# Mutating a minibinder against a bacterial ester cyclase

The target is a bacterial ester cyclase.

Target sequence: MTHTRTRDELVARLVRAGELEISGESQQEADSYFDTENFAFHGPDGFDSDYAGLTEYFQSIRAAFEDRTIRRGIIIAEGDRIACQTWIEGTFTGPFTHSPVGKLEPNGARIVWDLMNMFRFDNRGRLVEEFVRTDNRSFLRQLGAEVT

Starting minibinder: SMRERIAAISKEIRESIKRIFELADEGASDEEINEELTKFGELGSEYLENYGEDPTETEYLRLLGMFYALNDEFDLEDNEAMQKLKELLEARQ

A model of the two together, with the target as the first chain:
Amino acid sequence: MTHTRTRDELVARLVRAGELEISGESQQEADSYFDTENFAFHGPDGFDSDYAGLTEYFQSIRAAFEDRTIRRGIIIAEGDRIACQTWIEGTFTGPFTHSPVGKLEPNGARIVWDLMNMFRFDNRGRLVEEFVRTDNRSFLRQLGAEVT
Amino acid sequence: SMRERIAAISKEIRESIKRIFELADEGASDEEINEELTKFGELGSEYLENYGEDPTETEYLRLLGMFYALNDEFDLEDNEAMQKLKELLEARQ
């Protein structure tokens, strides 16, 4: 091959991994898309974590939100990196322990994570690094948190 | 209806890959895993060849991602059903 991995392969791995993190259907399959020992997550507001921390975050989302969906918008791939738009949605029906401001009680609203993501893959096609940026002020308002 | 059959196949595909990973985690034999891989390959091929309009890009990418996860974790070379699925996926790339 002229390079190690095609765009379609990396995008396919990304799409399926995201769906599993949101659905929780199979943690075993979800793990297979990551280099779980070396994965680095760089979230908004300086939230940095390893794979275990990211897994706990998605567990908190599944506990707090019903009718969850994920979709991607624009996807730009070059080499071992993908940048994309992402929308995660859910109805806020249970306590959200891992919000940007700590535990929040549900407000019944339809919440949208309106994200810009960057991903890096290793030479085996596993996710090794992710950066996420969002408008945290907008997100906190949706959750019913005070924003200054 | 055809829509109902397509939805059923899609659910069966997701259940099959979940079962394959569970078998591997439980230390099941290569033979047990290969039987479920064959089921996955047959379901994936049936989905691609026979049901309605071409899959949407999202549905195609979902199946393609599952294929790559299985190809990473298992030796698919001697599994005829998975090799057929691979060929169908490659024809669409």

All structures and outcomes here are computed predictions, and none is measured in an experiment.

1. R14Q/I17W is predicted to be strongly deleterious. In the starting design, R14 and I17 on binder helix 1 rest against target E25 and E29, respectively. The mutant has no reliable placement on the target, so its contacts cannot be read. Tryptophan may be too bulky beside target E29, but its effect is not separated from that of losing the arginine.

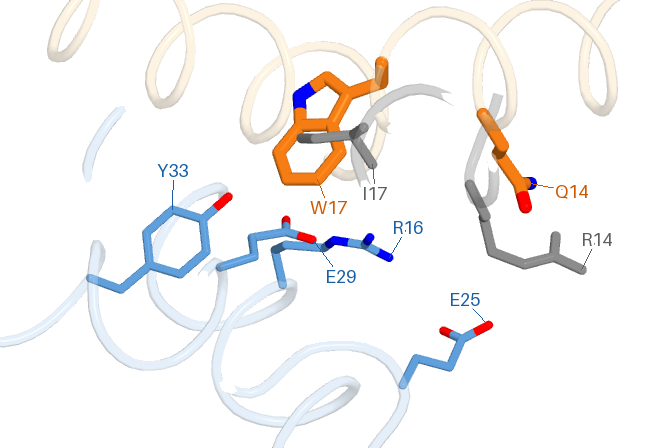
I17W and R14Q near target R16, E25, E29 and Y33, with old side chains in gray, new ones in orange and target residues in blue. These views use one predicted model apiece and draw its polar contacts as dashes; the text counts only contacts that most of the models share.

2. R14Q/I17F/L64M/Y68R is expected to hurt badly. Besides the same helix 1 sites, it alters binder helix 3, where L64 lies against target D8 and A12, and Y68 against target E9 and R13. No dependable complex emerges. An arginine at 68 could repel target R13, though any of the four mutations may contribute.

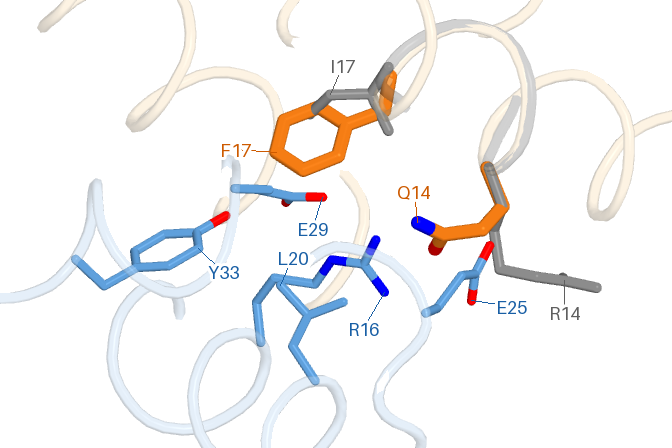
R14Q and I17F laid onto the earlier design's pose, near target R16, L20, E25, E29 and Y33.

3. For L61I/D72K, the predicted effect is strongly negative. On helix 3, binder L61 covers target V11 and A12, while binder D72 forms a salt bridge with target R13. The mutant's position is uncertain. Charge reversal beside that arginine is a likely cause, although the β-branched isoleucine might also fit the small hydrophobic patch poorly.

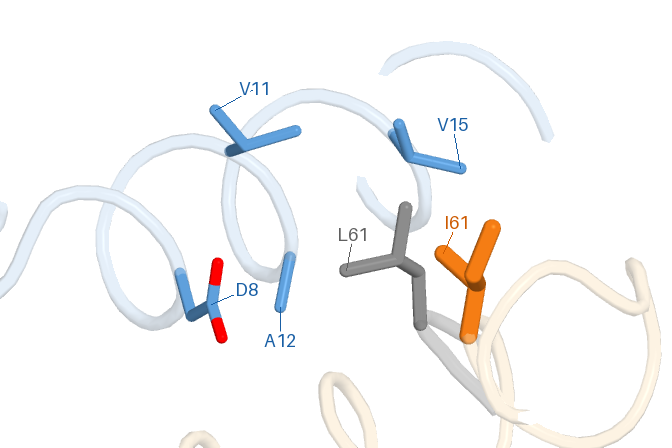
L61I laid onto the earlier design's pose, with target D8, V11, A12 and V15.

4. M66R is predicted to be highly deleterious. Binder M66, on helix 3, lies along target R16. The new arginine keeps that contact but brings two positive charges together, which probably explains the loss: methionine can cover an arginine's aliphatic stem without repelling its tip. Added contacts from binder R62 to target R16 and binder Q93 to target D8 do not compensate.

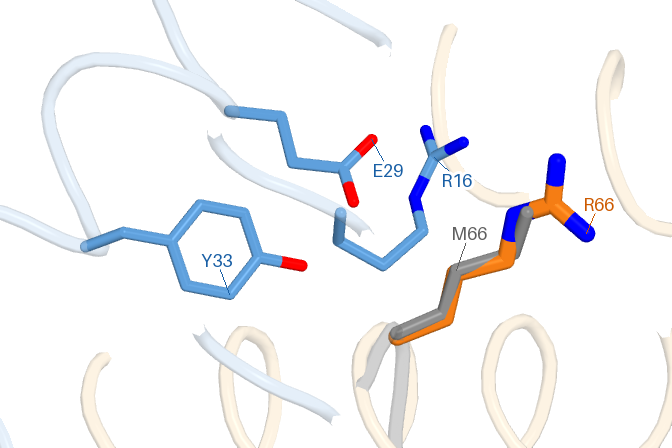
M66R with target R16, E29 and Y33.

5. R14G is predicted to be neutral. The helix 1 arginine leans on target E25, whereas glycine hardly reaches it. This side chain therefore seems to contribute little in the starting design, which makes I17W the likelier cause of the loss in mutant 1. The starting sequence remains the best design so far.

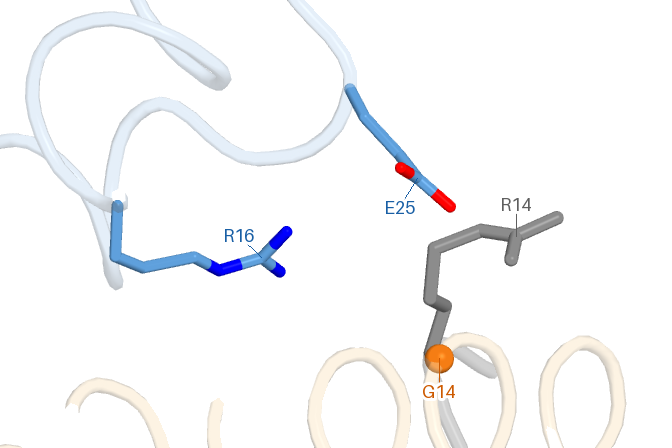
R14G with target R16 and E25.

6. M66Q/A69G has a large negative predicted effect. These helix 3 positions originally meet target R16 and Y33, respectively, and the mutant cannot be placed with confidence. Glutamine is more polar than methionine, while glycine removes a methyl group and tends to destabilize helices. Either could weaken the middle of the interface.

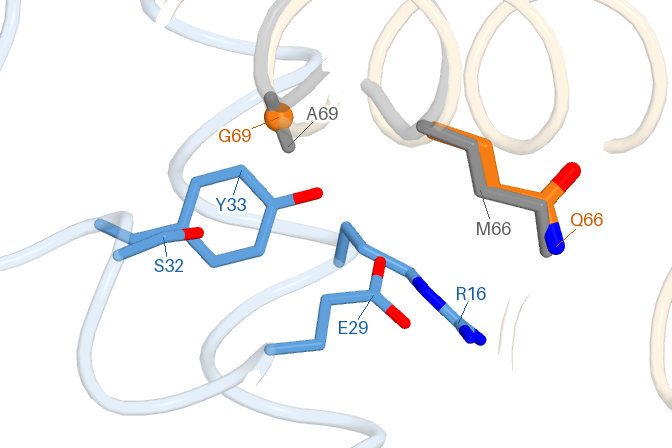
M66Q and A69G with target R16, E29, S32 and Y33.

7. Y68S is predicted to be beneficial. The helix 3 tyrosine simply rests on target E9 and R13. Serine keeps those contacts and hydrogen-bonds to both residues, with a backbone hydrogen bond to R13 as well. Binder D72 gains a salt bridge with target R5, although binder R14 now lies near the like-charged target R16. The smaller side chain plausibly lets the helix settle closer. Y68S is carried forward.

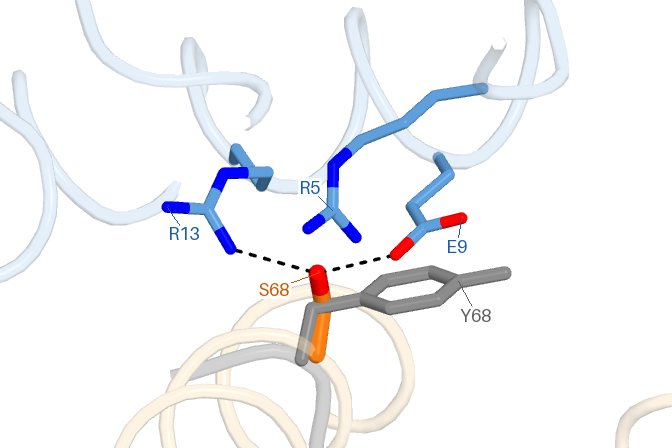
Y68S with target R5, E9 and R13.

8. R62S/A69V is expected to help. On helix 3, position 62 trades a salt bridge with target E19 for a hydrogen bond, and valine takes over alanine's contact with target Y33. Binder L61 now also reaches target V15. A shorter residue at 62 and more nonpolar surface at 69 may improve the fit, but their shares are unknown. Both join the best design so far.

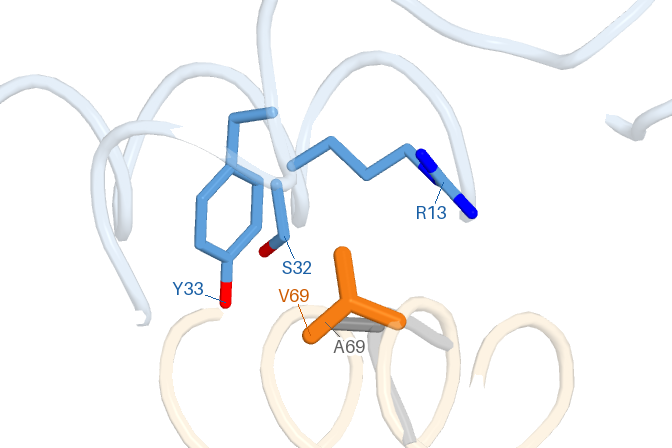
A69V with target R13, S32 and Y33.

9. The predicted effect of I17N/F21Y is negative. On helix 1, asparagine replaces isoleucine's packing against target E29 with a hydrogen bond. Tyrosine keeps phenylalanine's contacts with target Q28, E29 and S32 and hydrogen-bonds to S32. Binder K18 also gains a bond to the backbone of target E25. These contacts do not explain the loss; perhaps the new bonds fail to repay the cost of taking polar groups out of water.

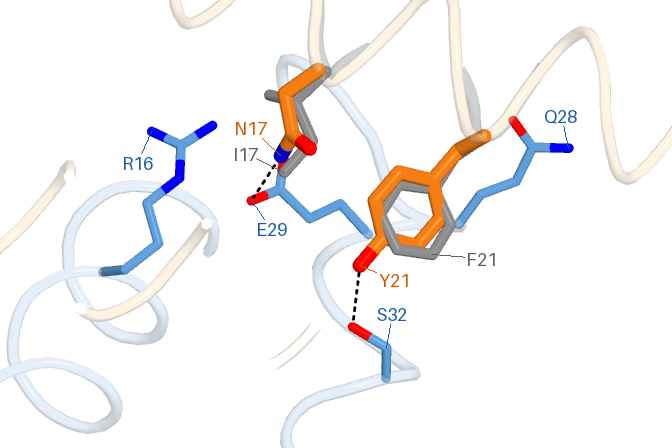
F21Y and I17N with target R16, Q28, E29 and S32.

10. E12A/S62R/S68Y/V69A is expected to hurt. It restores the starting helix 3 and changes binder E12, which has no stable target contact. The salt bridge to target E19 returns, but the hydrogen bonds at binder position 68 vanish. Binder L61 loses target V15, and binder D72 loses target R5. These losses apparently outweigh any relief from separating binder R14 and target R16.

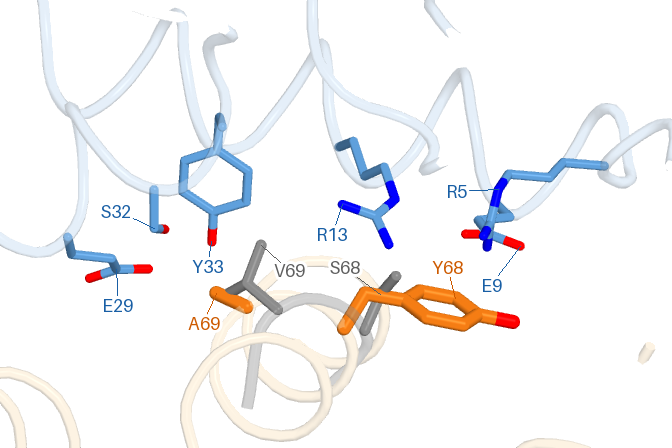
S68Y and V69A with target R5, E9, R13, E29, S32 and Y33.

11. E15D/F21Y/L64A/D72N is predicted to be severely deleterious. The binder shifts: positions 21 and 64 leave their usual partners and merely graze target K103 and V147, respectively. Binder N72 lacks the salt bridges to target R5 and R13, and binder position 15 loses its faint contact with target E25. Contacts with target Q28 and V11 also go. Removing both a leucine and an acid from helix 3 may leave it poorly anchored.

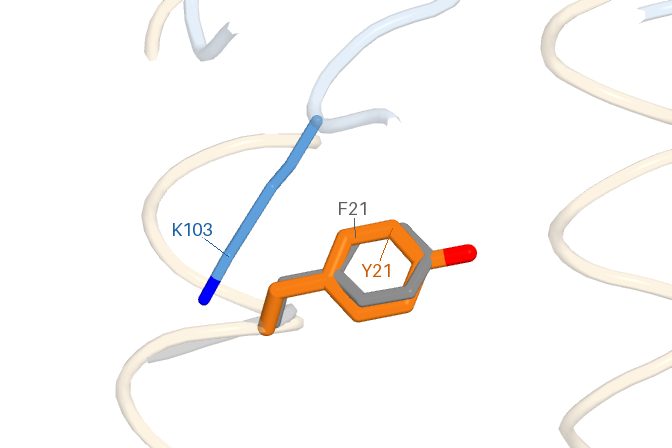
F21Y with target K103, the old binder laid onto the new pose.

12. Q93T is expected to make little difference. The binder's terminal glutamine only brushes target T6 and D8, and threonine makes no lasting contact. Binder K18 gains a hydrogen bond to the backbone of target E25, without evident benefit. The terminus seems unimportant to the interface, and mutant 8 remains the best design so far.

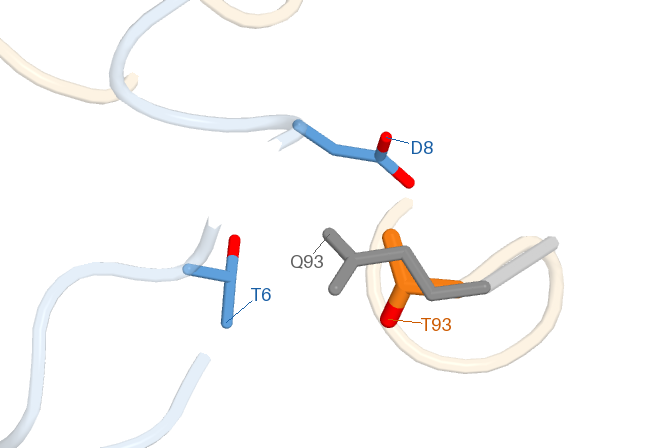
Q93T with target T6 and D8.

13. For S16Y/Y51F/G65S/V69D, the predicted effect is sharply negative. Binder S16 and Y51 have no regular target partner, but on helix 3, G65 makes a backbone hydrogen bond to target Y33 and V69 sits against the same residue. The mutant yields no trustworthy arrangement. A side chain at 65 could crowd this close approach, and aspartate at 69 would put a charge against an aromatic ring.

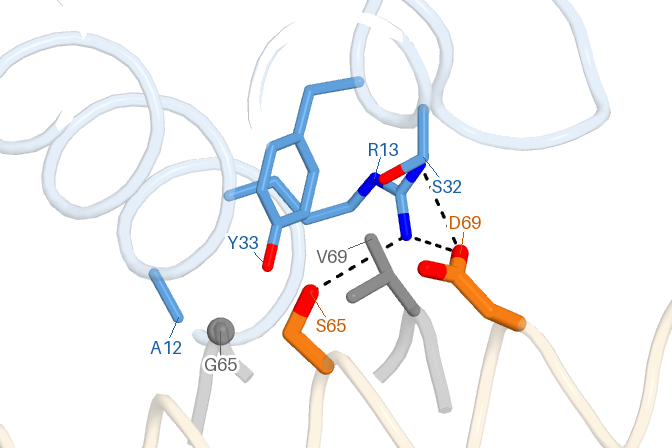
V69D and G65S with target A12, R13, S32 and Y33.

14. I9A/D25H/P55I/Q93M has a positive predicted effect. On helix 1, histidine takes over aspartate's contact with target Q28. Binder positions 9 and 55 still make no consistent contact, and 93 still only skims target T6 and D8. Binder R14 gains packing against target E25, whose backbone now hydrogen-bonds to binder K18. Removing a negative charge near this acidic stretch may help, but no mutation is isolated. All four are carried forward.

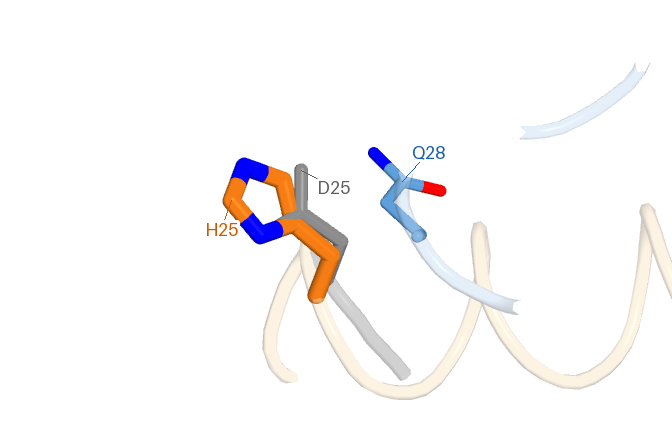
D25H with target Q28.

15. E22R/L61F/G65E/S68F is expected to hurt greatly. Binder E22 has only a glancing contact with target Q28, but the helix 3 sites are closely engaged: L61 with target V11, A12 and V15, G65 with target Y33, and S68 with target E9 and R13. No convincing binding mode remains. Large side chains at 65 and 68 probably hold the helix away, consistent with the earlier preference for serine over tyrosine at 68.

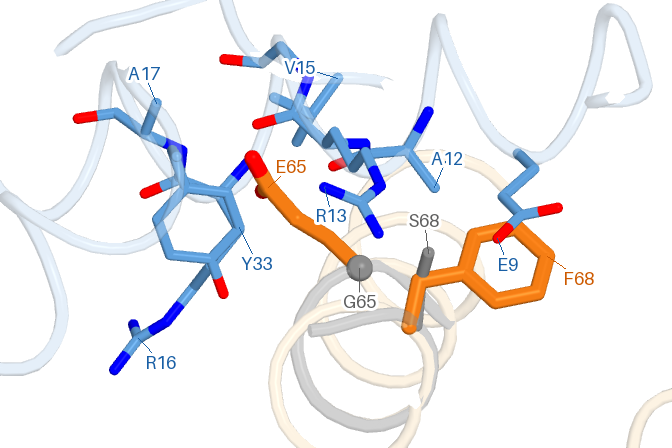
S68F and G65E laid onto the earlier design's pose, among target residues including E9, A12, R13, R16 and Y33.

16. F21V/S62V/D72G/M93R is predicted to be deleterious. Binder V21 still meets target Q28 and E29 but no longer reaches S32. Binder V62 lacks the hydroxyl that bonds to target E19, and G72 gives up the salt bridges to target R5 and R13. The terminus loses its faint contacts, and binder R14 no longer rests on target E25. The decline may reflect several of these losses together.

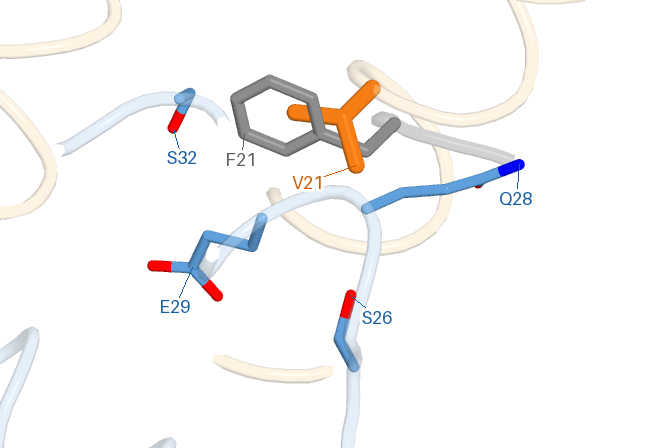
F21V with target S26, Q28, E29 and S32.

17. The predicted effect of I17L/K18N/F21N/L64W is strongly negative. Binder L17 preserves the contact with target E29, but N18 loses the bond to target E25 and scarcely meets S26. Binder N21 retains only target Q28, adding a backbone hydrogen bond there, while binder H25 loses that residue. On helix 3, W64 contacts target E9 and A12 in place of D8 and A12. Thinner helix 1 packing and tryptophan's bulk are both plausible causes.

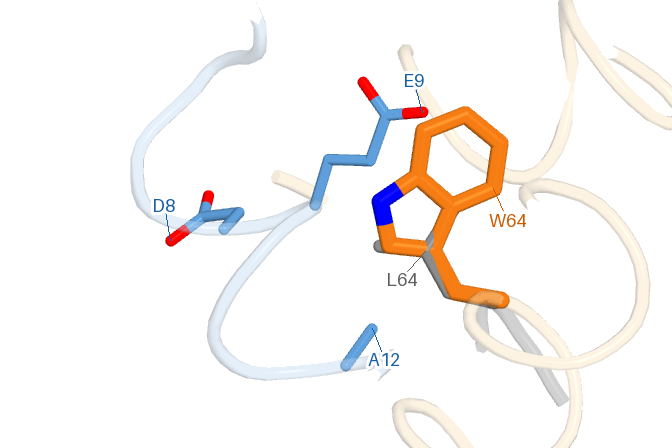
L64W with target D8, E9 and A12.

18. I20V/H25N is predicted to be neutral. On binder helix 1, neither residue at 20 makes a persistent target contact, and asparagine at 25 lies against target Q28 as histidine does. That contact apparently does not require a ring. The mutations are not kept.

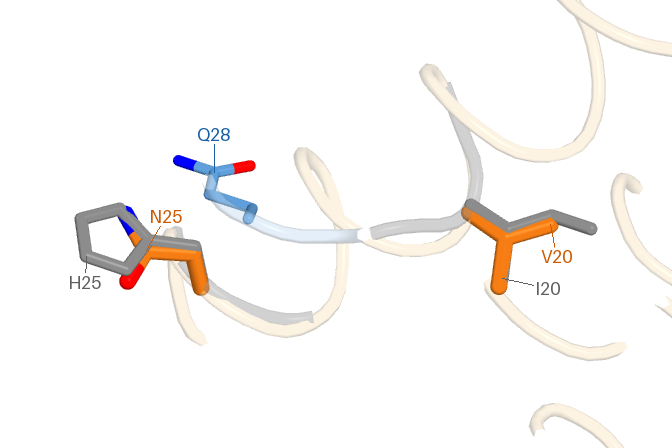
H25N and I20V with target Q28.

The best design overall is mutant 14, which carries I9A/D25H/P55I/R62S/Y68S/A69V/Q93M relative to the start. Together these mutations are predicted to be strongly beneficial, and the interface is modelled with confidence.

Final minibinder: SMRERIAAASKEIRESIKRIFELAHEGASDEEINEELTKFGELGSEYLENYGEDITETEYLSLLGMFSVLNDEFDLEDNEAMQKLKELLEARM

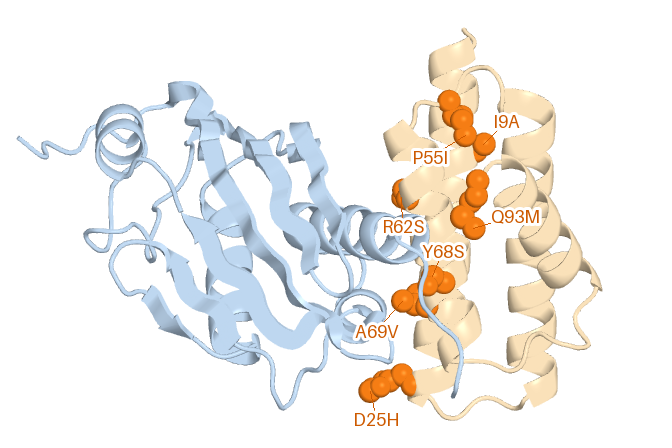
The whole final complex, with the target in pale blue, the binder in pale orange and side chains that differ from the start as orange spheres.

Against this target, the predictions favor a binder whose helix 3 has small residues at its center: glycine at 65 for the backbone bond to target Y33, and serine at 68 for hydrogen bonds to target E9 and R13. Y68S is the only gain traced to a single mutation. Around these, the favored design has moderately sized nonpolar side chains, with binder L61 on target V11, A12 and V15, L64 on target D8 and A12, M66 on target R16, and V69 on target S32 and Y33. Binder S62 hydrogen-bonds to target E19, and an acid at 72 pairs with target R5 and R13. Binder E73 pairs with target R126 but is never varied.

On helix 1, the predictions favor hydrophobic I17 and F21 against the target surface formed by Q28, E29 and S32. Binder positions 14, 25 and 93 appear more tolerant. The clearest thing to avoid is a positive charge at binder position 66, beside target R16. Combined mutants also argue, less directly, against removing the acid at 72, enlarging 65 or 68, placing a charge at 69, and exchanging the nonpolar side chains at 17 and 21 for polar ones, even when that adds hydrogen bonds.